# A nanobody on the helical face of a Solibacillus protein

A tyrosine stands between a glutamate and a strip of small and aliphatic side chains on the target, a nucleotide modification associated domain-containing protein from Solibacillus. The starting binder, a nanobody (VHH) of 118 residues, was modelled across this mostly helical surface. All structures and binding effects described here were predicted by computation; none was measured.

Target sequence: MQINPMRIQEQTDDLAQLLAKKNADYGNSFEEQFNEYGLTCVLIRLDDKLRRLKNLNKNEAQVNESIADTLQDIAGYAILASILTENENR

Starting nanobody: QVQLQESGGGLVQAGGSLRLSCAASAALSSDSMMGWYRQAPGKERAAAAAATSSGRTIAADSVKGRFTISRDNAKNTVYLQMNSLKPEDTAVYYCAAFDGDIFPNRYWGQGTQVTVSS

Residues were numbered sequentially along each chain, without an antibody numbering scheme. Each trial altered the running best nanobody, and its substitutions were carried forward only where stated.

## CDR3 and the edge of CDR2

Trial 1 made G100F in CDR3, where the glycine only grazed target Arg45. The variant was predicted to bind less avidly than the running best, still the starting design. It could not be placed reliably on the target. The loop may have needed glycine's flexibility or small size.

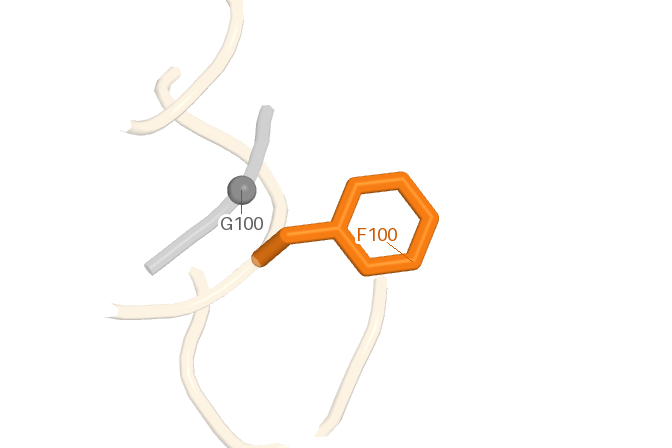
G100F, with no target residue near enough to draw; close-ups show the old side chain in gray, the new in orange and target residues in blue. Throughout, dashed lines are the polar contacts of just the one model drawn; the text counts only contacts that most of the models share.

Trial 2 combined I102L/F103D. Ile102 had lain against target Phe30, Gly76 and Tyr77, and Phe103 against target Lys22, Asn23, Tyr26, Phe30 and Leu80. The predicted outcome was a loss of binding, with no dependable pose. A carboxylate probably suited this largely nonpolar patch poorly, although the leucine's share was unknown.

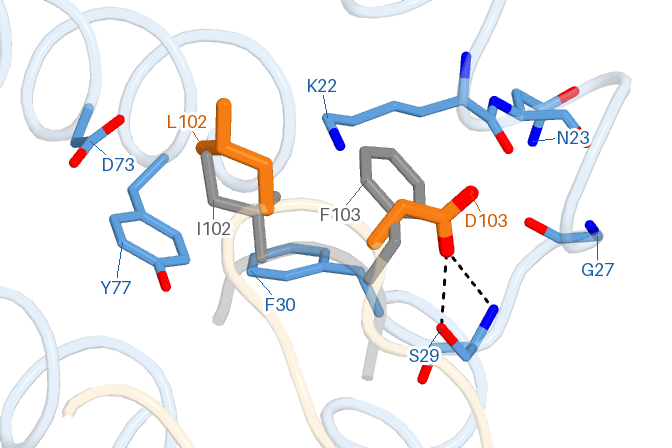
I102L/F103D near target Lys22, Asn23, Phe30 and Tyr77.

Trial 3 introduced I58V/P104F. Ile58 in CDR2 had covered target Tyr37, Thr40, Cys41 and Ile44, while Pro104 made a backbone hydrogen bond to target Ser29. For predicted binding, the pair was beneficial, and it entered the running best. Val58 kept its contacts except Cys41, which binder Met33 took up. Phe104 retained the backbone bond and rested on target Ser29 and Gln33. The added ring plausibly buried more surface, but neither substitution was tested alone.

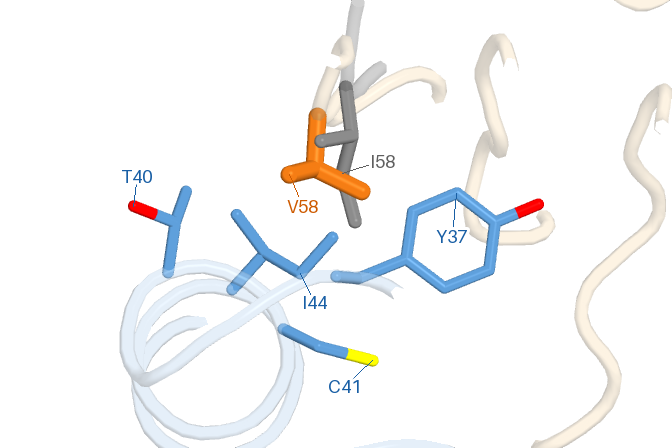
I58V beside target Tyr37, Thr40, Cys41 and Ile44.

## The CDR3 stem and the target's acidic rim

Trial 4 made R106M, replacing an arginine that formed a salt bridge with target Glu36. Applied to this binder, it was predicted to be detrimental. Methionine merely brushed target Ser29, and the hydrogen bond from binder framework Tyr37 to Glu36 also disappeared. A neutral side chain apparently could not sustain this polar network.

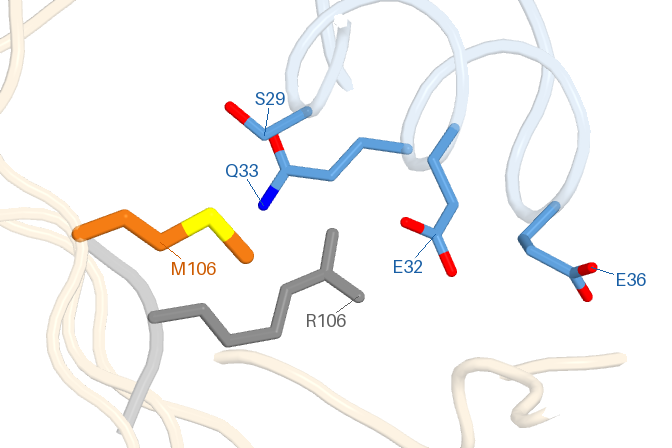
R106M near target Ser29, Glu32, Gln33 and Glu36.

Trial 5 paired F98H/R106N. Phe98 had been in marginal contact with target Gln33, Tyr37 and Arg45, and Arg106 bridged to target Glu36. Modelled binding went down against the running best. His98 hydrogen-bonded to target Gln33, but Asn106 only skimmed target Tyr26 and Ser29, and binder Tyr37 left Glu36. The repeated loss of Glu36 suggested a cause shared with R106M, without excluding the histidine.

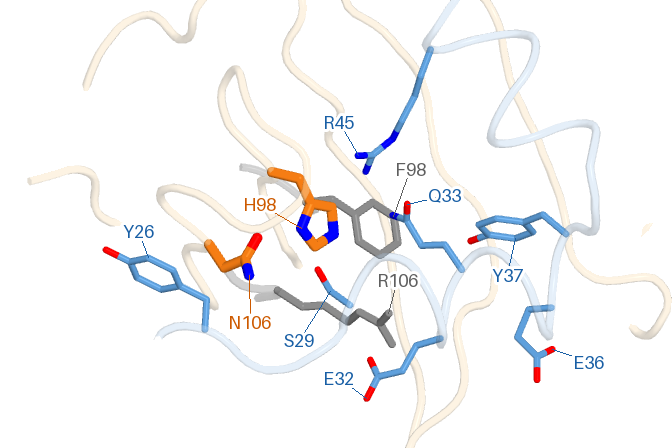
F98H/R106N near target Tyr26, Gln33, Glu36 and Tyr37.

## The CDR3 tip and the body of CDR2

Trial 6 made F103R, where the ring lay among target Leu19, Lys22, Asn23, Tyr26, Phe30 and Leu80. The variant was expected to bind far less avidly than the running best, and its position on the target was uncertain. Since aspartate had also fared badly here, the patch seemed to disfavor charge of either sign.

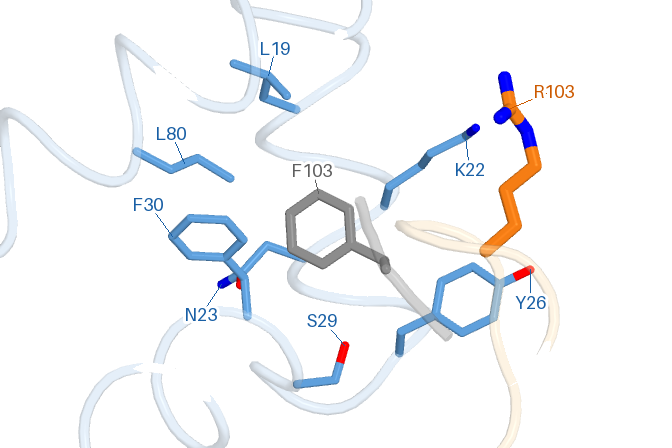
F103R laid onto the earlier design's pose, among target Leu19, Lys22, Tyr26, Phe30 and Leu80.

Trial 7 made A50L in CDR2, where alanine touched target Tyr37. The computed outcome was a loss of binding. Leucine reached target Gln33 as well, but binder Val58 lost target Ile44 and binder Arg56 lost its salt bridge to target Asp48. The extra bulk probably nudged neighboring CDR2 residues out of place.

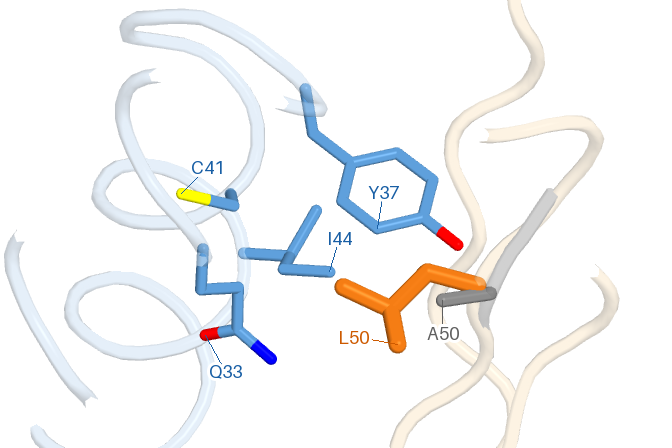
A50L beside target Gln33, Tyr37, Cys41 and Ile44.

Trial 8 combined F103H/F104Y. Phe103 had occupied the target's patch around Tyr26 and Phe30, and Phe104 had rested on target Ser29 and Gln33. For predicted binding, the pair was strongly detrimental, and no trustworthy complex emerged. Both rings became more polar, possibly making them costlier to bury; their effects were not separated.

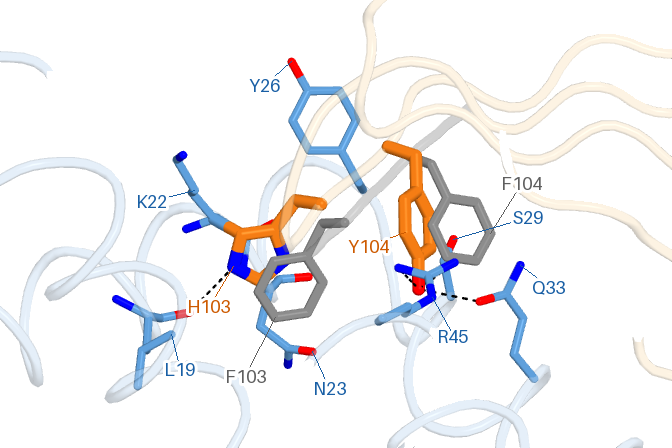
F103H/F104Y near target Leu19, Tyr26, Ser29 and Gln33.

Trial 9 made D101R. The aspartate had formed backbone hydrogen bonds to target Arg45 and Tyr77 while sitting near the negative charge of target Asp73. The substitution was predicted to be beneficial and joined the running best. Arginine kept the backbone bonds, formed a salt bridge with Asp73 and hydrogen-bonded to the backbone of target Asp69. Turning repulsion into attraction was the likely reason.

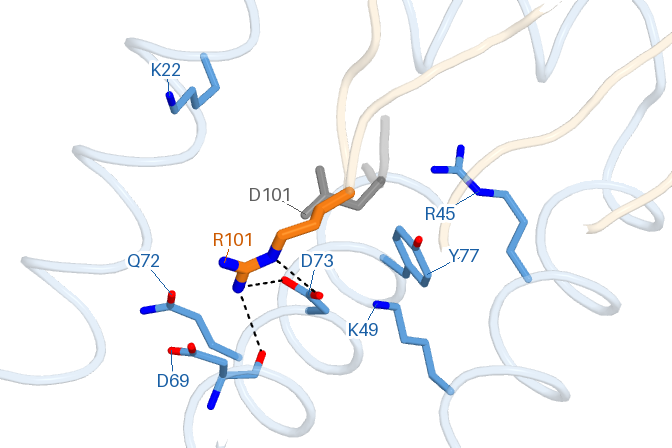
D101R near target Arg45, Asp69, Asp73 and Tyr77.

Trial 10 introduced T57D/I102A. Thr57 had scarcely met target Thr40 and Ile44, whereas Ile102 lay against target Leu19, Asp73 and Tyr77. Modelled binding fell sharply relative to the running best, and the pose was unresolved. A new charge beside the target's nonpolar strip, the shortened side chain at 102, or both could have been responsible.

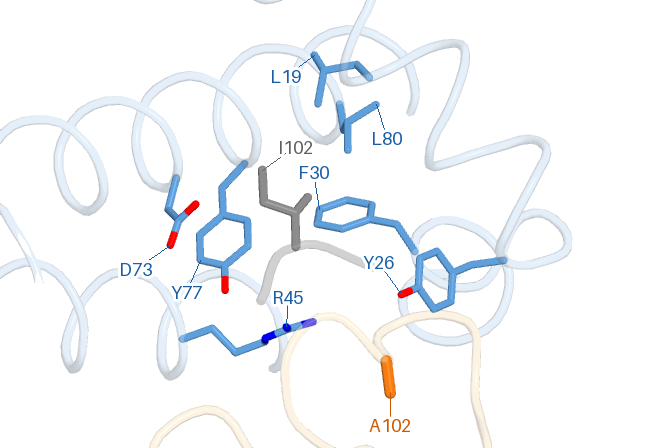
I102A laid onto the earlier design's pose, near target Leu19, Asp73 and Tyr77.

Trial 11 paired F98R/F103L. Phe98 had only grazed target Gln33, and Phe103 still filled the patch around target Tyr26 and Phe30. The variant was predicted to bind less avidly than the running best. Arg98 gained a salt bridge with target Glu36, but Leu103 fell short of target Leu19 and Leu80. Incomplete filling of the patch may have outweighed the new ion pair, although the arginine could itself have been unfavorable.

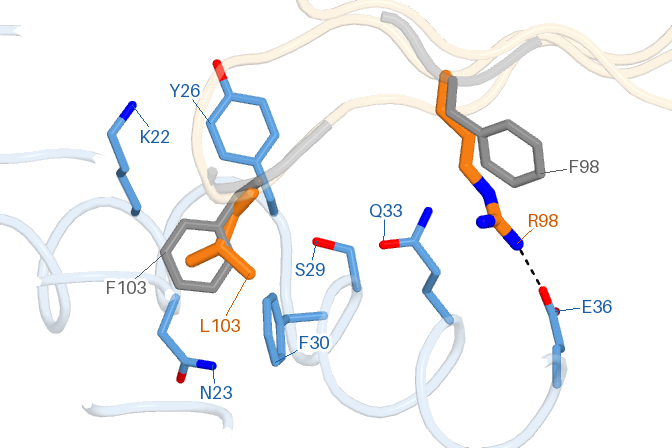
F98R/F103L near target Tyr26, Phe30, Gln33 and Glu36.

Trial 12 made F103W, enlarging the ring that spanned the target's patch from Leu19 to Leu80. The predicted outcome was a loss of binding. Tryptophan moved toward target Gln33, Cys41 and Arg45, keeping only Phe30 of the former partners and making a backbone hydrogen bond to target Ser29. Aromatic character evidently did not suffice; the patch seemed to select for phenylalanine's size and shape.

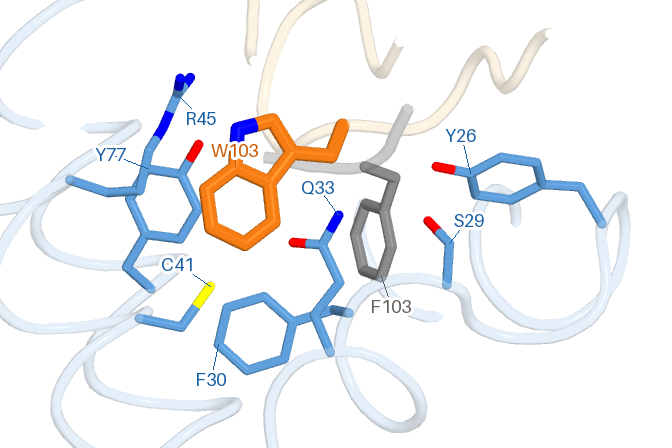
F103W near target Phe30, Gln33, Cys41 and Arg45.

## CDR1, CDR2 and the target's charged flank

Trial 13 combined T52W/R101S. Thr52 had touched target Ile44 and hydrogen-bonded to target Asp48, while Arg101 engaged target Asp69 and Asp73. For computed binding, the pair was detrimental. Trp52 spread over target Cys41, Ile44 and Arg45, while binder Met33 lost Cys41 and Arg45. Ser101 kept only a backbone bond to target Tyr77. Both positions thus gave up acidic partners, and either loss could have mattered.

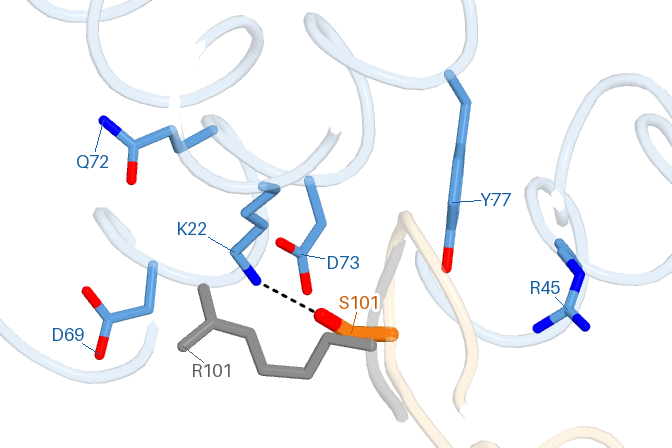
R101S near target Asp69, Gln72, Asp73 and Tyr77.

Trial 14 introduced D31F/G100T. Asp31 in CDR1 had formed a salt bridge with target Lys49, though close to target Asp73, and Gly100 lay at the fringe of target Arg45. The pair was predicted to be highly detrimental, with no reliable placement. Removing the ion pair and restricting the loop were both plausible causes, the latter consistent with G100F.

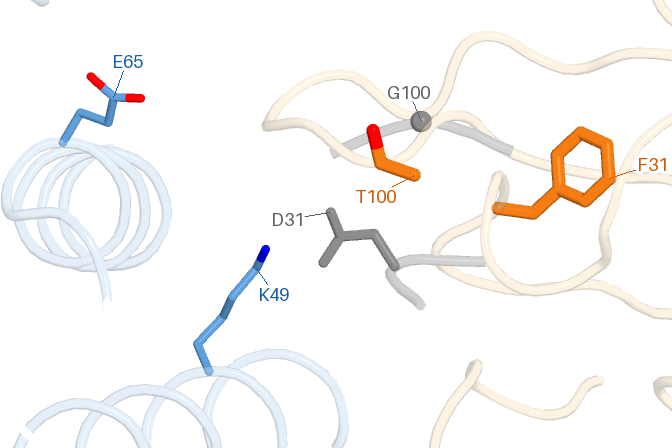
D31F/G100T with target Lys49 and Glu65.

Trial 15 paired S53N/I102Q. Ser53 had made slight contact with target Asp48, and Ile102 lay against target Leu19, Asp73 and Tyr77. Predicted binding was essentially flat, and the running best was retained. Asn53 and Gln102 made backbone hydrogen bonds to Asp48 and Tyr77, respectively. Either the isoleucine's packing was dispensable or the new contacts compensated for it.

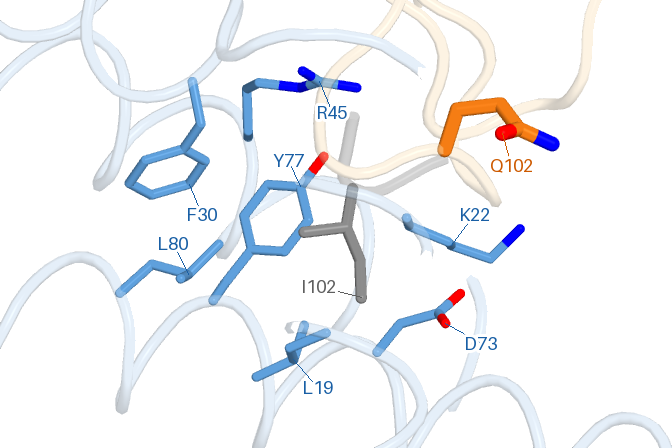
I102Q near target Leu19, Asp73 and Tyr77.

## The CDR3 backbone and charges across the interface

Trial 16 combined I102G/N105Y. Ile102 had the same target partners, Leu19, Asp73 and Tyr77, and Asn105 rested on target Tyr26. The variant was expected to bind more avidly and became the running best. The pose shifted: Gly102 made a backbone hydrogen bond to target Tyr77, and Tyr105 lay against and hydrogen-bonded to target Ser29 and Gln33. Binder Tyr37 exchanged target Glu36 for Glu32 and the Ser29 backbone. Glycine may have let the loop rearrange while tyrosine anchored it, but neither was isolated.

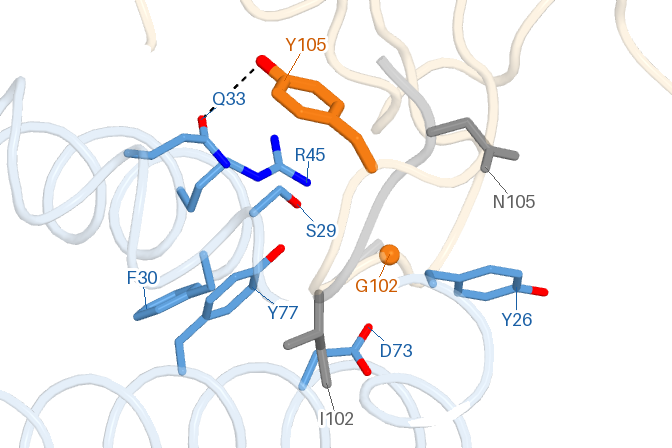
I102G/N105Y near target Tyr26, Ser29, Gln33 and Tyr77.

Trial 17 made V58I/R101D, restoring two starting residues. Val58 had covered target Tyr37, Thr40 and Ile44; Arg101 now formed salt bridges with target Asp69 and Asp73 and a hydrogen bond with target Gln72. The predicted outcome was a loss of binding. Ile58 regained target Cys41, while Asp101 paired only with target Lys22. Leaving the acidic cluster was the likelier cause, given the result of D101R alone.

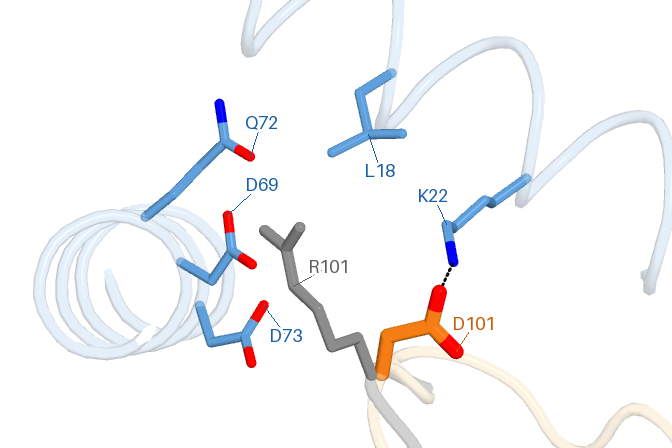
R101D near target Lys22, Asp69, Gln72 and Asp73.

Trial 18 made R56L in CDR2. The arginine had lain on target Ile44 and formed a salt bridge with target Asp47, though near the positive charge of target Arg51. For modelled binding, the substitution was detrimental. Leucine touched Ile44 and Asp47 but offered no charge, suggesting that the salt bridge was worth more than relief from the repulsion.

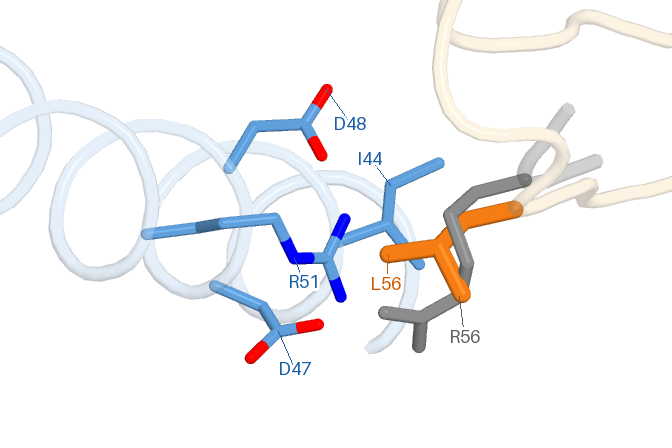
R56L beside target Ile44, Asp47, Asp48 and Arg51.

Trial 19 made F98E, where the ring now leaned on target Arg45. Applied to this binder, it was predicted to be beneficial and was carried forward. Glutamate formed a salt bridge with Arg45, and binder Asp99 gained one with target Lys22. Charge complementarity probably served better than ring contact; the histidine and arginine tried here earlier, in another pose and with other substitutions, had offered no negative charge.

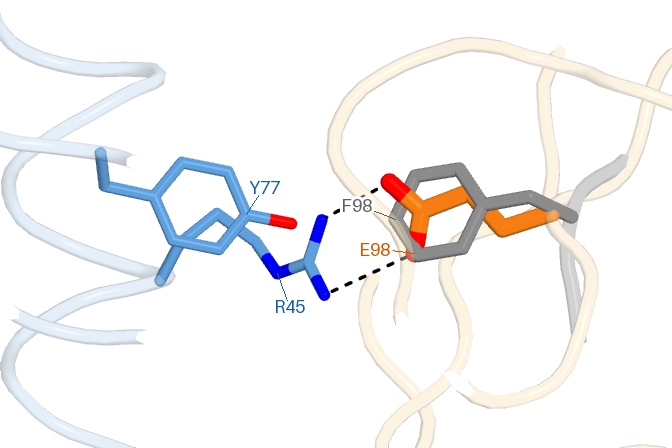
F98E near target Arg45 and Tyr77.

## The complete interface

The best design carried I58V/F98E/D101R/I102G/P104F/N105Y. It was predicted to bind far better than the starting nanobody, and its interface was modelled with confidence.

Final nanobody: QVQLQESGGGLVQAGGSLRLSCAASAALSSDSMMGWYRQAPGKERAAAAAATSSGRTVAADSVKGRFTISRDNAKNTVYLQMNSLKPEDTAVYYCAAEDGRGFFYRYWGQGTQVTVSS

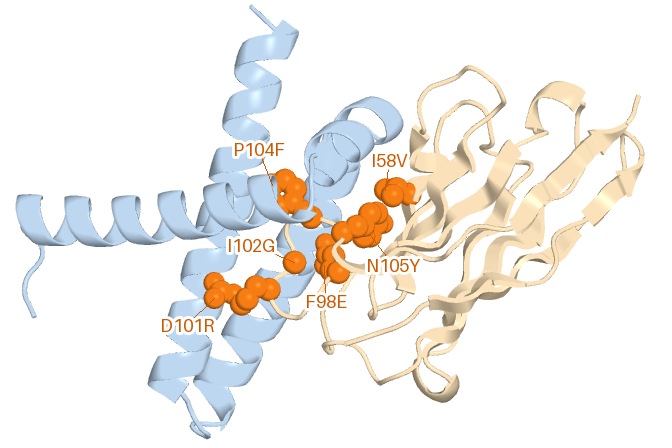
The whole final complex, with the target in pale blue, the binder in pale orange and side chains that differ from the start as orange spheres.

The predictions favored nonpolar rings from CDR3 on the target's hydrophobic patch. In the final model, binder Phe104 covered target Lys22, Asn23, Tyr26, Phe30 and Leu80, much of Phe103's original ground, while Phe103 lay against target Leu19, Gly76, Tyr77 and Leu80. Binder Tyr105 added packing and hydrogen bonds at target Ser29 and Gln33. Every variant that replaced Phe103 fared worse, whether with a charged, smaller or larger side chain.

Around these rings, the predictions favored matched charges: binder Arg101 for target Asp69 and Asp73, Arg56 for target Asp47 and Asp48, Glu98 for target Arg45, and Asp31 for target Lys49. Binder Arg106 was favored while it paired with target Glu36, but it ended beside target Tyr26 and was not retested there.

Over target Tyr37, Thr40 and Ile44, the favored design used compact side chains, namely binder Ala50, Thr52 and Val58. Glycine suited binder position 100 and, together with Tyr105, position 102. The predictions argued against extra bulk at binder positions 50 and 100, charge on the hydrophobic patch, and an acidic residue facing target Asp73.